The starting design is a 63-residue, three-helix minibinder that lays its third helix against a bacterial SRPBCC family protein. All binding effects and structures described here are computed, not measured.

Target: MTLKISKPNQIRHRYTQTLRAPPEKVFPLLCPVRETEWVPDWNPELVISNSGVAETGCVFVTPASPQNAIWIITHYDPEKYTLEIHKITPNHTVGKLEIVLADDGVGGTKAEVAYSYTALSPEGEAFLEEFTKEWYRGFMERWEQALNHYLSTGEKIK

Starting design: NIEEEFIAFARRMLERLRRRGNPKEASRIERKARRALRDGTVDAAFLSLQLFHMNNGLEDAKQ

Computed backbone of the complex, before any changes:
Amino acid sequence: MTLKISKPNQIRHRYTQTLRAPPEKVFPLLCPVRETEWVPDWNPELVISNSGVAETGCVFVTPASPQNAIWIITHYDPEKYTLEIHKITPNHTVGKLEIVLADDGVGGTKAEVAYSYTALSPEGEAFLEEFTKEWYRGFMERWEQALNHYLSTGEKIK
Amino acid sequence: NIEEEFIAFARRMLERLRRRGNPKEASRIERKARRALRDGTVDAAFLSLQLFHMNNGLEDAKQ
Repeated sequence: MTLKISKPNQIRHRYTQTLRAPPEKVFPLLCPVRETEWVPDWNPELVISNSGVAETGCVFVTPASPQNAIWIITHYDPEKYTLEIHKITPNHTVGKLEIVLADDGVGGTKAEVAYSYTALSPEGEAFLEEFTKEWYRGFMERWEQALNHYLSTGEKIK
Repeated sequence: NIEEEFIAFARRMLERLRRRGNPKEASRIERKARRALRDGTVDAAFLSLQLFHMNNGLEDAKQ
């Protein structure tokens, strides 16, 4: 077995969401525990946290095939409304989620959400090819809609 | 429109699941998709299916 050294096979997309509540109401919902309240079929199996919610150093596990994904919150700043989370899908990809919230000046939030992936395998490379800008935009629009629905009604979208 | 996009994406996911020999999951996804179209709840179903895709590695390996 020889060490393989390779340039990264990566893709990164950004999208700015418009959310119908101020950052102090939005930011706590960006949490593996709180996301069970608004994300359809969000089902973490384990959350390891000193506070019981999102924080720097939080580790959580979500069901995935062929192996569960391990997530690490590497940056969580509730004063600046910024967070960074890495997602490890063994033998597939390493993902990174970066979120920055800003007050939009009219009672809402502009949320810049960036997702990137580095491929670890041919399966991961195939995933990156399907992770297009158009696919990402649709995903972000649906996330935005789900969160705005929850902010308005206190319930998950149907 | 969003329903057309959802149908196209759901069909691709179902085809991949059937090729991989996972008929129970394919049936589950198909039933959820049919219900969503009937009830007009495509937005939630689409997000759920995208999350499923991201978490389950349904793409064929390229190399």

Binder L47, Q50, L51, H53 and M54 face a hydrophobic patch around target P40, F127, W135 and F139. At the edges, binder E5, R16, K32 and K62 form salt bridges with target R142, E130, D41 and E129, respectively. Each variant is built on and compared with the working design, the best so far.

Variant 1 is F9D/L51M/K62P. Binder F9 grazes target W135, L51 rests on F139, and K62 pairs with E129. The predicted effect is neutral. M51 additionally reaches target W42, but P62 gives up the salt bridge, and binder H53 and M54 leave F127. Gains and losses may cancel, and the starting design stays.

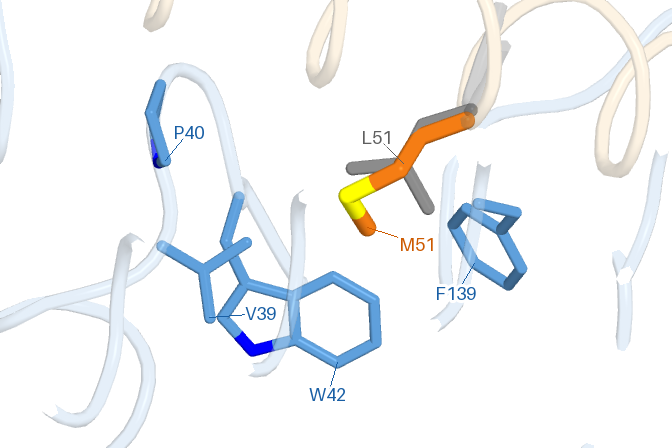
L51M near target V39, P40, W42 and F139, with the old side chain gray, the new one orange and target residues blue. In every panel, a dashed line is a polar contact in that particular model; some don't hold up in repeat predictions, and the text doesn't count them.

Variant 2, K32M/A44E, changes the lysine paired with target D41 and the helix 3 alanine beside target I157 and K158. The modelled interface deteriorates. E44 adds contact with target P40 and a hydrogen bond to the K158 backbone, while M32 hardly meets D41. Binder R28 takes over that salt bridge, so lost charge pairing alone is an incomplete explanation.

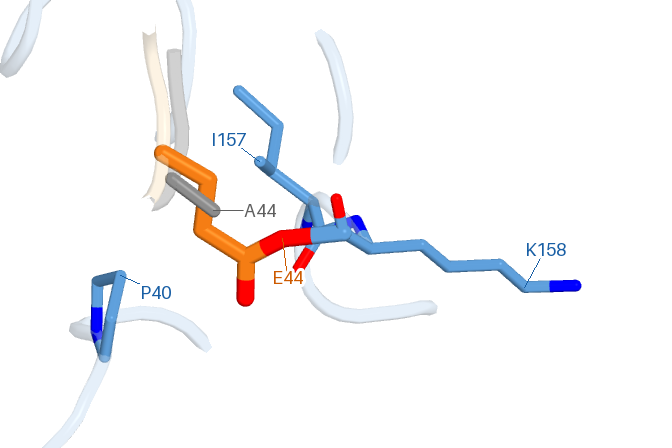
A44E with target P40, I157 and K158.

In variant 3, I2Q/K32H/D43Q, the binder residues replaced are I2, which brushes target R142, K32, the partner of D41, and D43, which hydrogen-bonds to Q145. The predicted effect is strongly negative, and the binder cannot be placed reliably. Histidine, shorter and mostly uncharged, is probably a poor substitute for lysine, though any of the mutations could contribute.

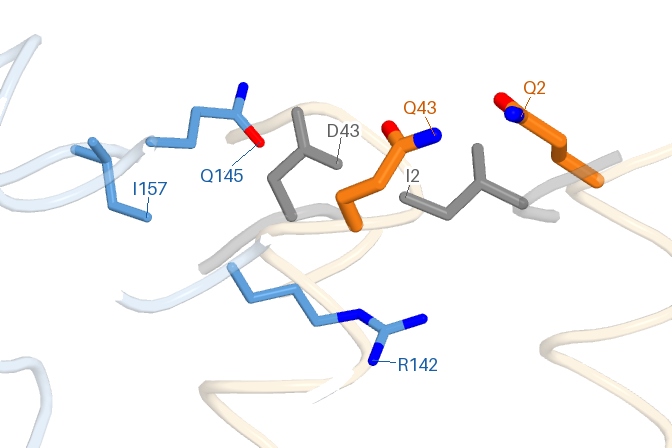
D43Q and I2Q overlaid on the earlier pose, with target R142, Q145 and I157.

Variant 4 tries E59L/Q63R in the binder's tail. E59 lies against target A126 and F127, near the like charge of E130; Q63 has no lasting partner. The modelled interface deteriorates sharply, leaving the binding mode uncertain. Removing a likely repulsion is not enough here, and the contacts do not say why.

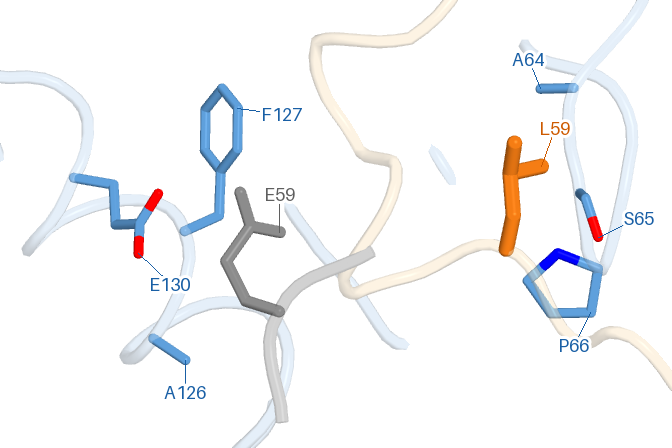
E59L overlaid on the earlier pose, with target A64, S65, A126, F127 and E130.

Variant 5, K32Y/E59N, alters both the binder's salt bridge to target D41 and its glutamate near E130. The predicted effect is negative. Y32 hydrogen-bonds to D41 and N59 touches A126, F127 and E130, while binder H53 loses F127. A neutral hydrogen bond may be worth less than the charge pair it replaces.

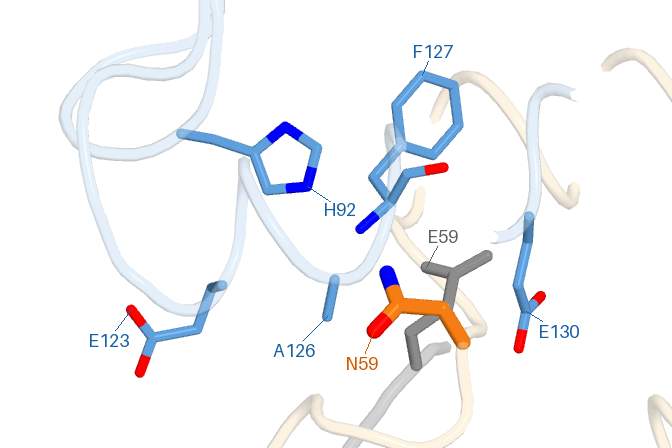
E59N with target H92, E123, A126, F127 and E130.

Variant 6 is L47W/E59F. Binder L47 sits among target P40, F139 and R142, and E59 beside A126 and F127. The modelled interface holds about level. W47 extends to target W38, V39, W143 and A146, and F59 lies on F127 and E130, but binder E5 and A61 lose their partners. There seems to be room for a large ring at 47, with no net gain in this pairing.

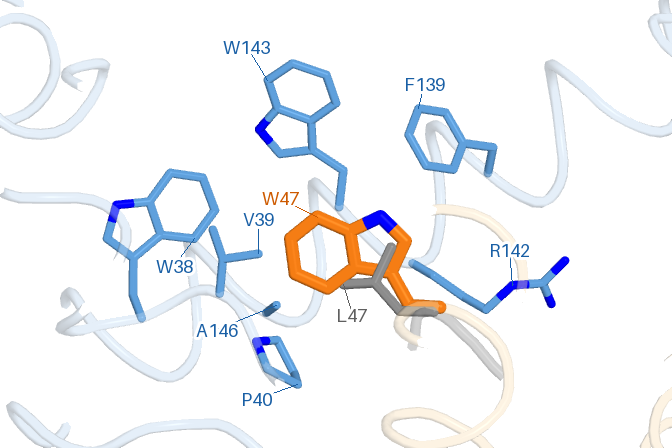
L47W with target W38, V39, P40, F139, R142, W143 and A146.

Variant 7, E5R/A44I, reverses the binder charge paired with target R142 and enlarges the alanine against I157 and K158. The predicted effect is negative, with no dependable placement. Arginine could repel R142, and a branched isoleucine could crowd the target's C-terminus.

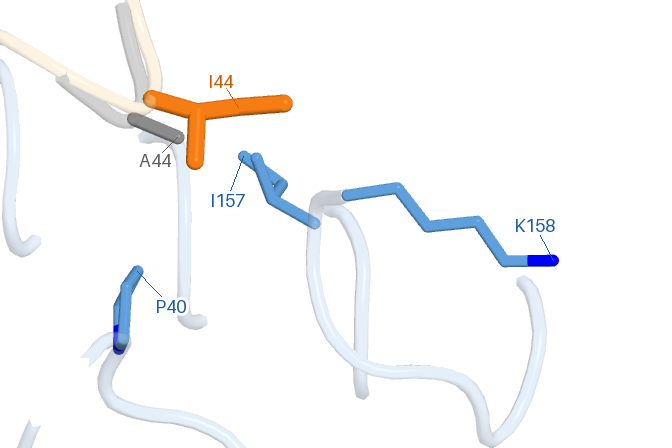
A44I with target P40, I157 and K158.

Variant 8 makes A44S/D60T, where binder A44 meets target I157 and K158 and D60 skims A126. Little changes in the predicted binding. S44 and T60 keep those same neighbours, suggesting that another small side chain fits at 44. The starting design remains the working design.

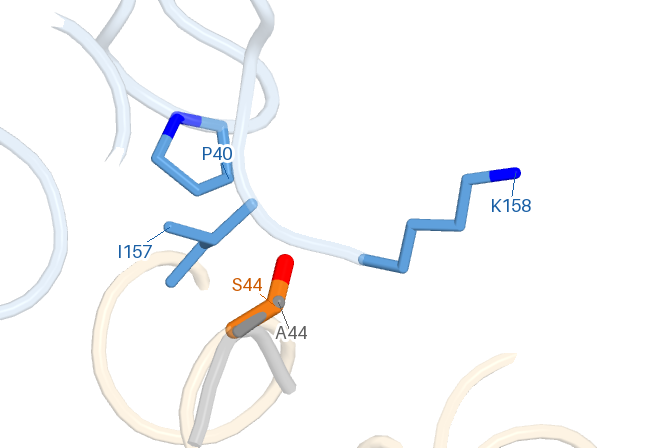
A44S with target P40, I157 and K158.

Variant 9, A44I/S48M, changes that alanine together with the binder serine that hydrogen-bonds to target D41. The predicted effect is large and negative, and no trustworthy complex emerges. Methionine cannot supply the hydroxyl's bond, and extra bulk on successive turns may hold helix 3 off the surface.

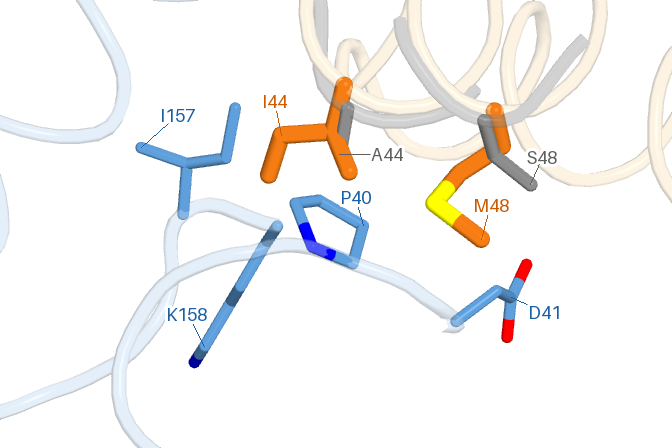
S48M and A44I overlaid on the earlier pose, with target P40, D41, I157 and K158.

Variant 10 is F9A/S48T/L51V. Binder F9 lightly touches target W135, S48 bonds to D41, and L51 covers F139. The modelled interface deteriorates badly, and the binder's position is unresolved. Threonine keeps a hydroxyl, but both it and valine are β-branched and less suited to a helix. F9A may also weaken the binder's own core.

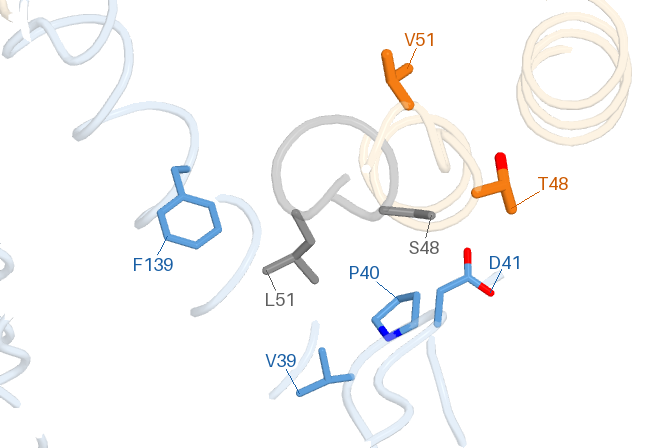
L51V and S48T overlaid on the earlier pose, with target V39, P40, D41 and F139.

Variant 11, I2E/E59W, replaces a marginal binder contact with target R142 and the tail residue on A126 and F127. The predicted effect is negative, and the pose is uncertain. Since the variant with F59 held level, aromatic character alone does not explain this.

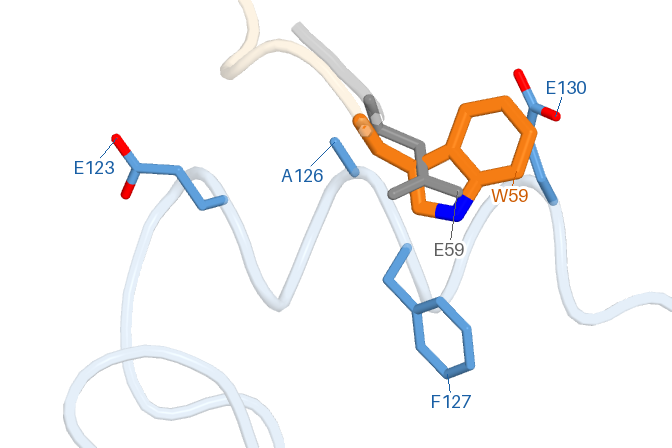
E59W with target E123, A126, F127 and E130.

Variant 12 is I2L/Q50E/M54L. Binder I2 is peripheral, Q50 lies on target W135 and F139 and hydrogen-bonds to R142, and M54 reaches Y115, Y117, F127, W135 and F139. The modelled interface deteriorates severely, with no credible docking. Leucine may be unable to follow methionine's flexible path among these rings, although M54L is not tested alone.

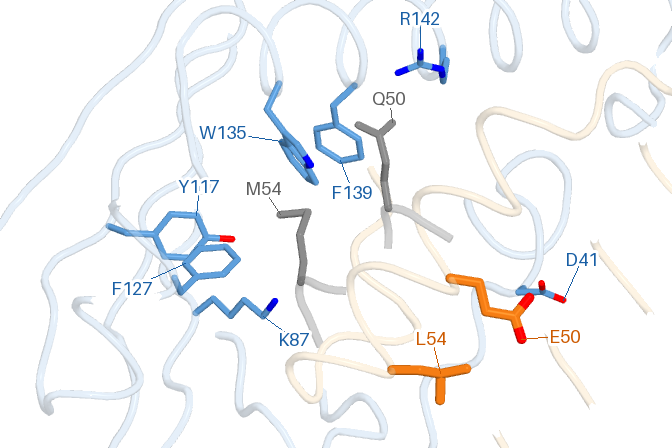
M54L and Q50E overlaid on the earlier pose, with target K87, Y117, F127, W135, F139 and R142.

Variant 13, L47I/Q50M/L51M, changes binder residues that all touch target F139, with L47 also on P40 and Q50 bonded to R142. The predicted effect is strongly negative, and the complex is poorly defined. M51 was tolerated in variant 1, so branching at 47 or a bulky nonpolar residue at 50 seems the likelier cause.

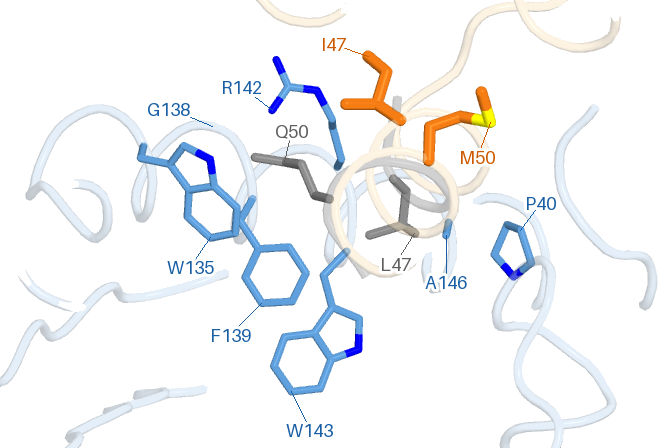
L47I and Q50M overlaid on the earlier pose, with target P40, W135, F139, R142 and W143.

In variant 14, Q50A/H53M/A61T, binder Q50 starts out on target W135, F139 and R142, H53 on F127 and W135, and A61 on P122 and E123. The predicted effect is roughly nil. A50 only skims the rings, M53 keeps just W135, and T61 loses its partners. The original side chains may contribute little here. The mutations are not kept.

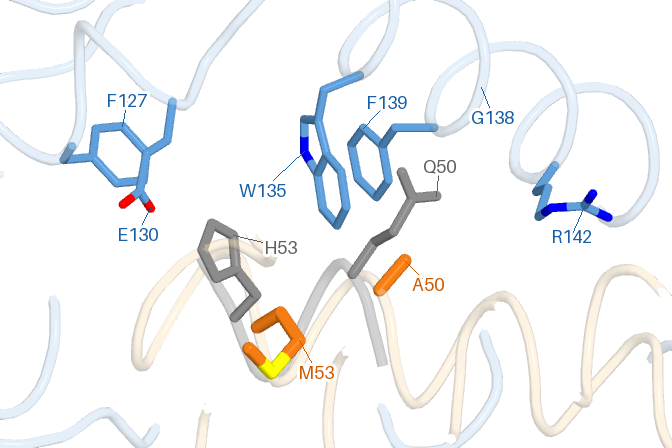
Q50A and H53M with target F127, E130, W135, F139 and R142.

Variant 15, R16N/D43A/F46D, replaces the binder's salt bridge to target E130, its hydrogen bond to Q145 and the ring lying against R142. The modelled interface deteriorates greatly, and no arrangement is convincing. Asparagine lacks arginine's reach and charge, and aspartate offers little surface for R142 to lie on; either could matter.

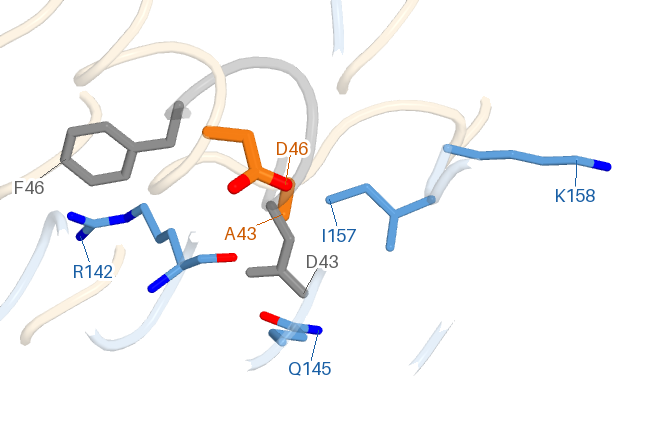
D43A and F46D overlaid on the earlier pose, with target R142, Q145, I157 and K158.

Variant 16 is F46Y/H53Y. Binder F46 lies against target R142, and H53 against F127 and W135. The predicted effect is strongly positive, and this becomes the working design. Y46 stays on R142, while Y53 keeps both aromatic neighbours and hydrogen-bonds to E130. The backbone of binder D60 also bonds to E130, although E5 loses its salt bridge and M54 leaves Y115 and Y117. Tyrosine plausibly suits a site where a hydrophobic patch borders a carboxylate, but the two mutations share the credit.

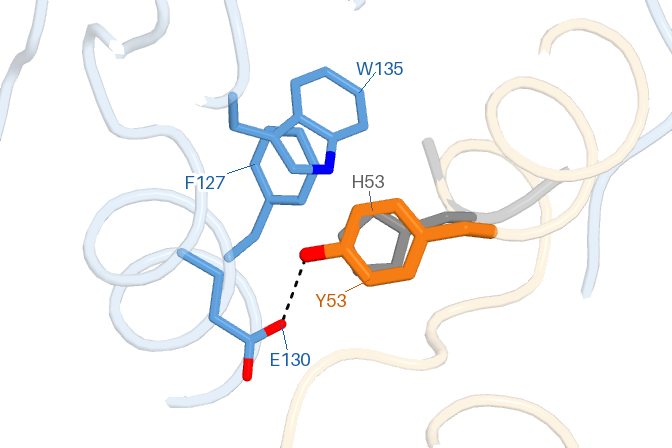
H53Y with target F127, E130 and W135.

Variant 17 applies E5P/E59N. Binder E5 now only brushes target R142, while E59 hydrogen-bonds to H92 and touches A126 and F127. The modelled interface deteriorates markedly. N59 keeps these partners and bonds to the E123 backbone, but binder N55 and D60 lose their backbone bonds to target S65 and E130. The tail may shift, and proline probably disturbs helix 1.

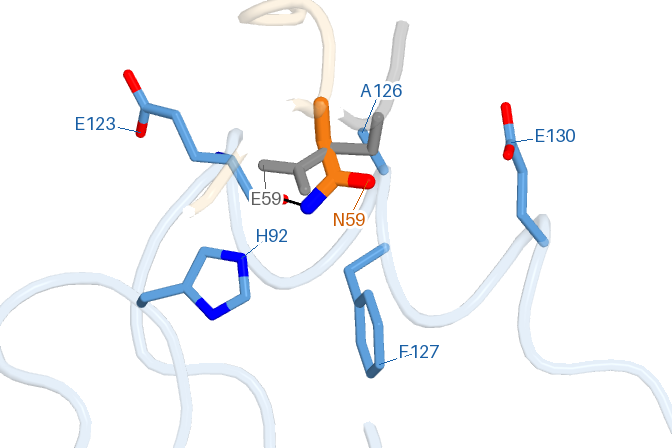
E59N with target H92, E123, A126, F127 and E130.

Variant 18 is D43A/Q50E/E59S, at binder residues that hydrogen-bond to target Q145, R142 and H92, respectively. The modelled interface improves, and all three mutations enter the working design. E50 forms a salt bridge with R142 while staying on W135 and F139, A43 touches I157, and S59 keeps A126 and F127. The new charge pair and the removal of an acid near E130 are plausible reasons. D43A and Q50E also appeared in variants 15 and 12, so those losses probably owe more to the accompanying mutations or the earlier background.

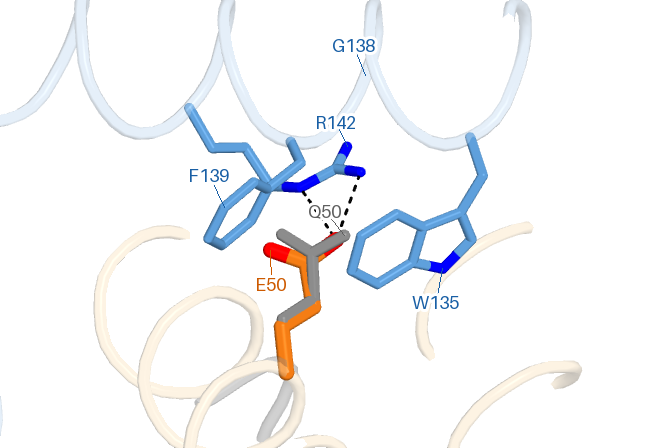
Q50E with target W135, G138, F139 and R142.

Variant 19, R16V/S48A/Y53M, changes binder R16 and Y53, both bonded to target E130, and S48, bonded to D41. The predicted effect is heavily negative. V16 leaves the interface, A48 touches P40 and D41 without a hydrogen bond, and M53 retains only W135. Binder M54 regains target Y115 and Y117, but N55 loses its bond to S65. Losing polar anchors at both acids probably outweighs the new contacts.

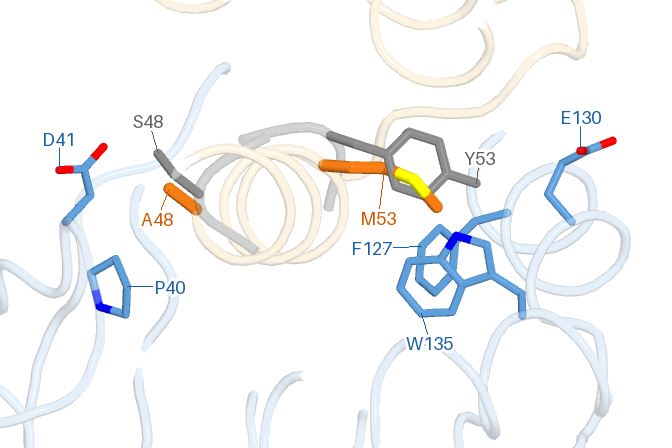
Y53M and S48A with target P40, D41, F127, E130 and W135.

The best design overall is variant 18, carrying D43A/F46Y/Q50E/H53Y/E59S. Its modelled interface is confident and much improved over the start.

Final design: NIEEEFIAFARRMLERLRRRGNPKEASRIERKARRALRDGTVAAAYLSLELFYMNNGLSDAKQ

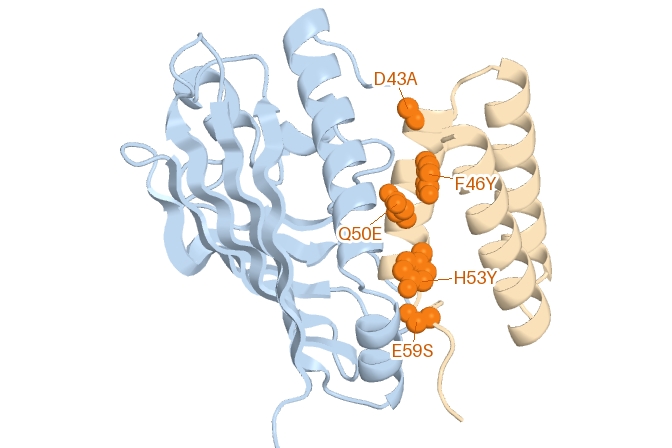
The final complex, with the target pale blue, the binder pale orange and side chains that differ from the start as orange spheres.

For this target, the predictions favor a helix with a hydrophobic centre and matched polar edges, though no mutation was tested alone. Binder L47 and M54 cover the patch formed by target P40, F127, W135, F139 and W143. Tyrosine at binder 53 links that patch to E130, while a ring at 46 and glutamate at 50 engage target R142. The target's acids are best met by keeping binder R16 for E130, and K32 and S48 for D41. Small side chains suit binder 43 and 44, by the target's C-terminus, and serine is accepted at 59.

The predictions argue against bulk at binder 44, β-branched residues at 47, 48 and 51, proline in helix 1, and giving up the polar partners of target D41 and E130. Large hydrophobic residues at 59 bring no predicted gain, and added contacts alone do not ensure a better modelled interface.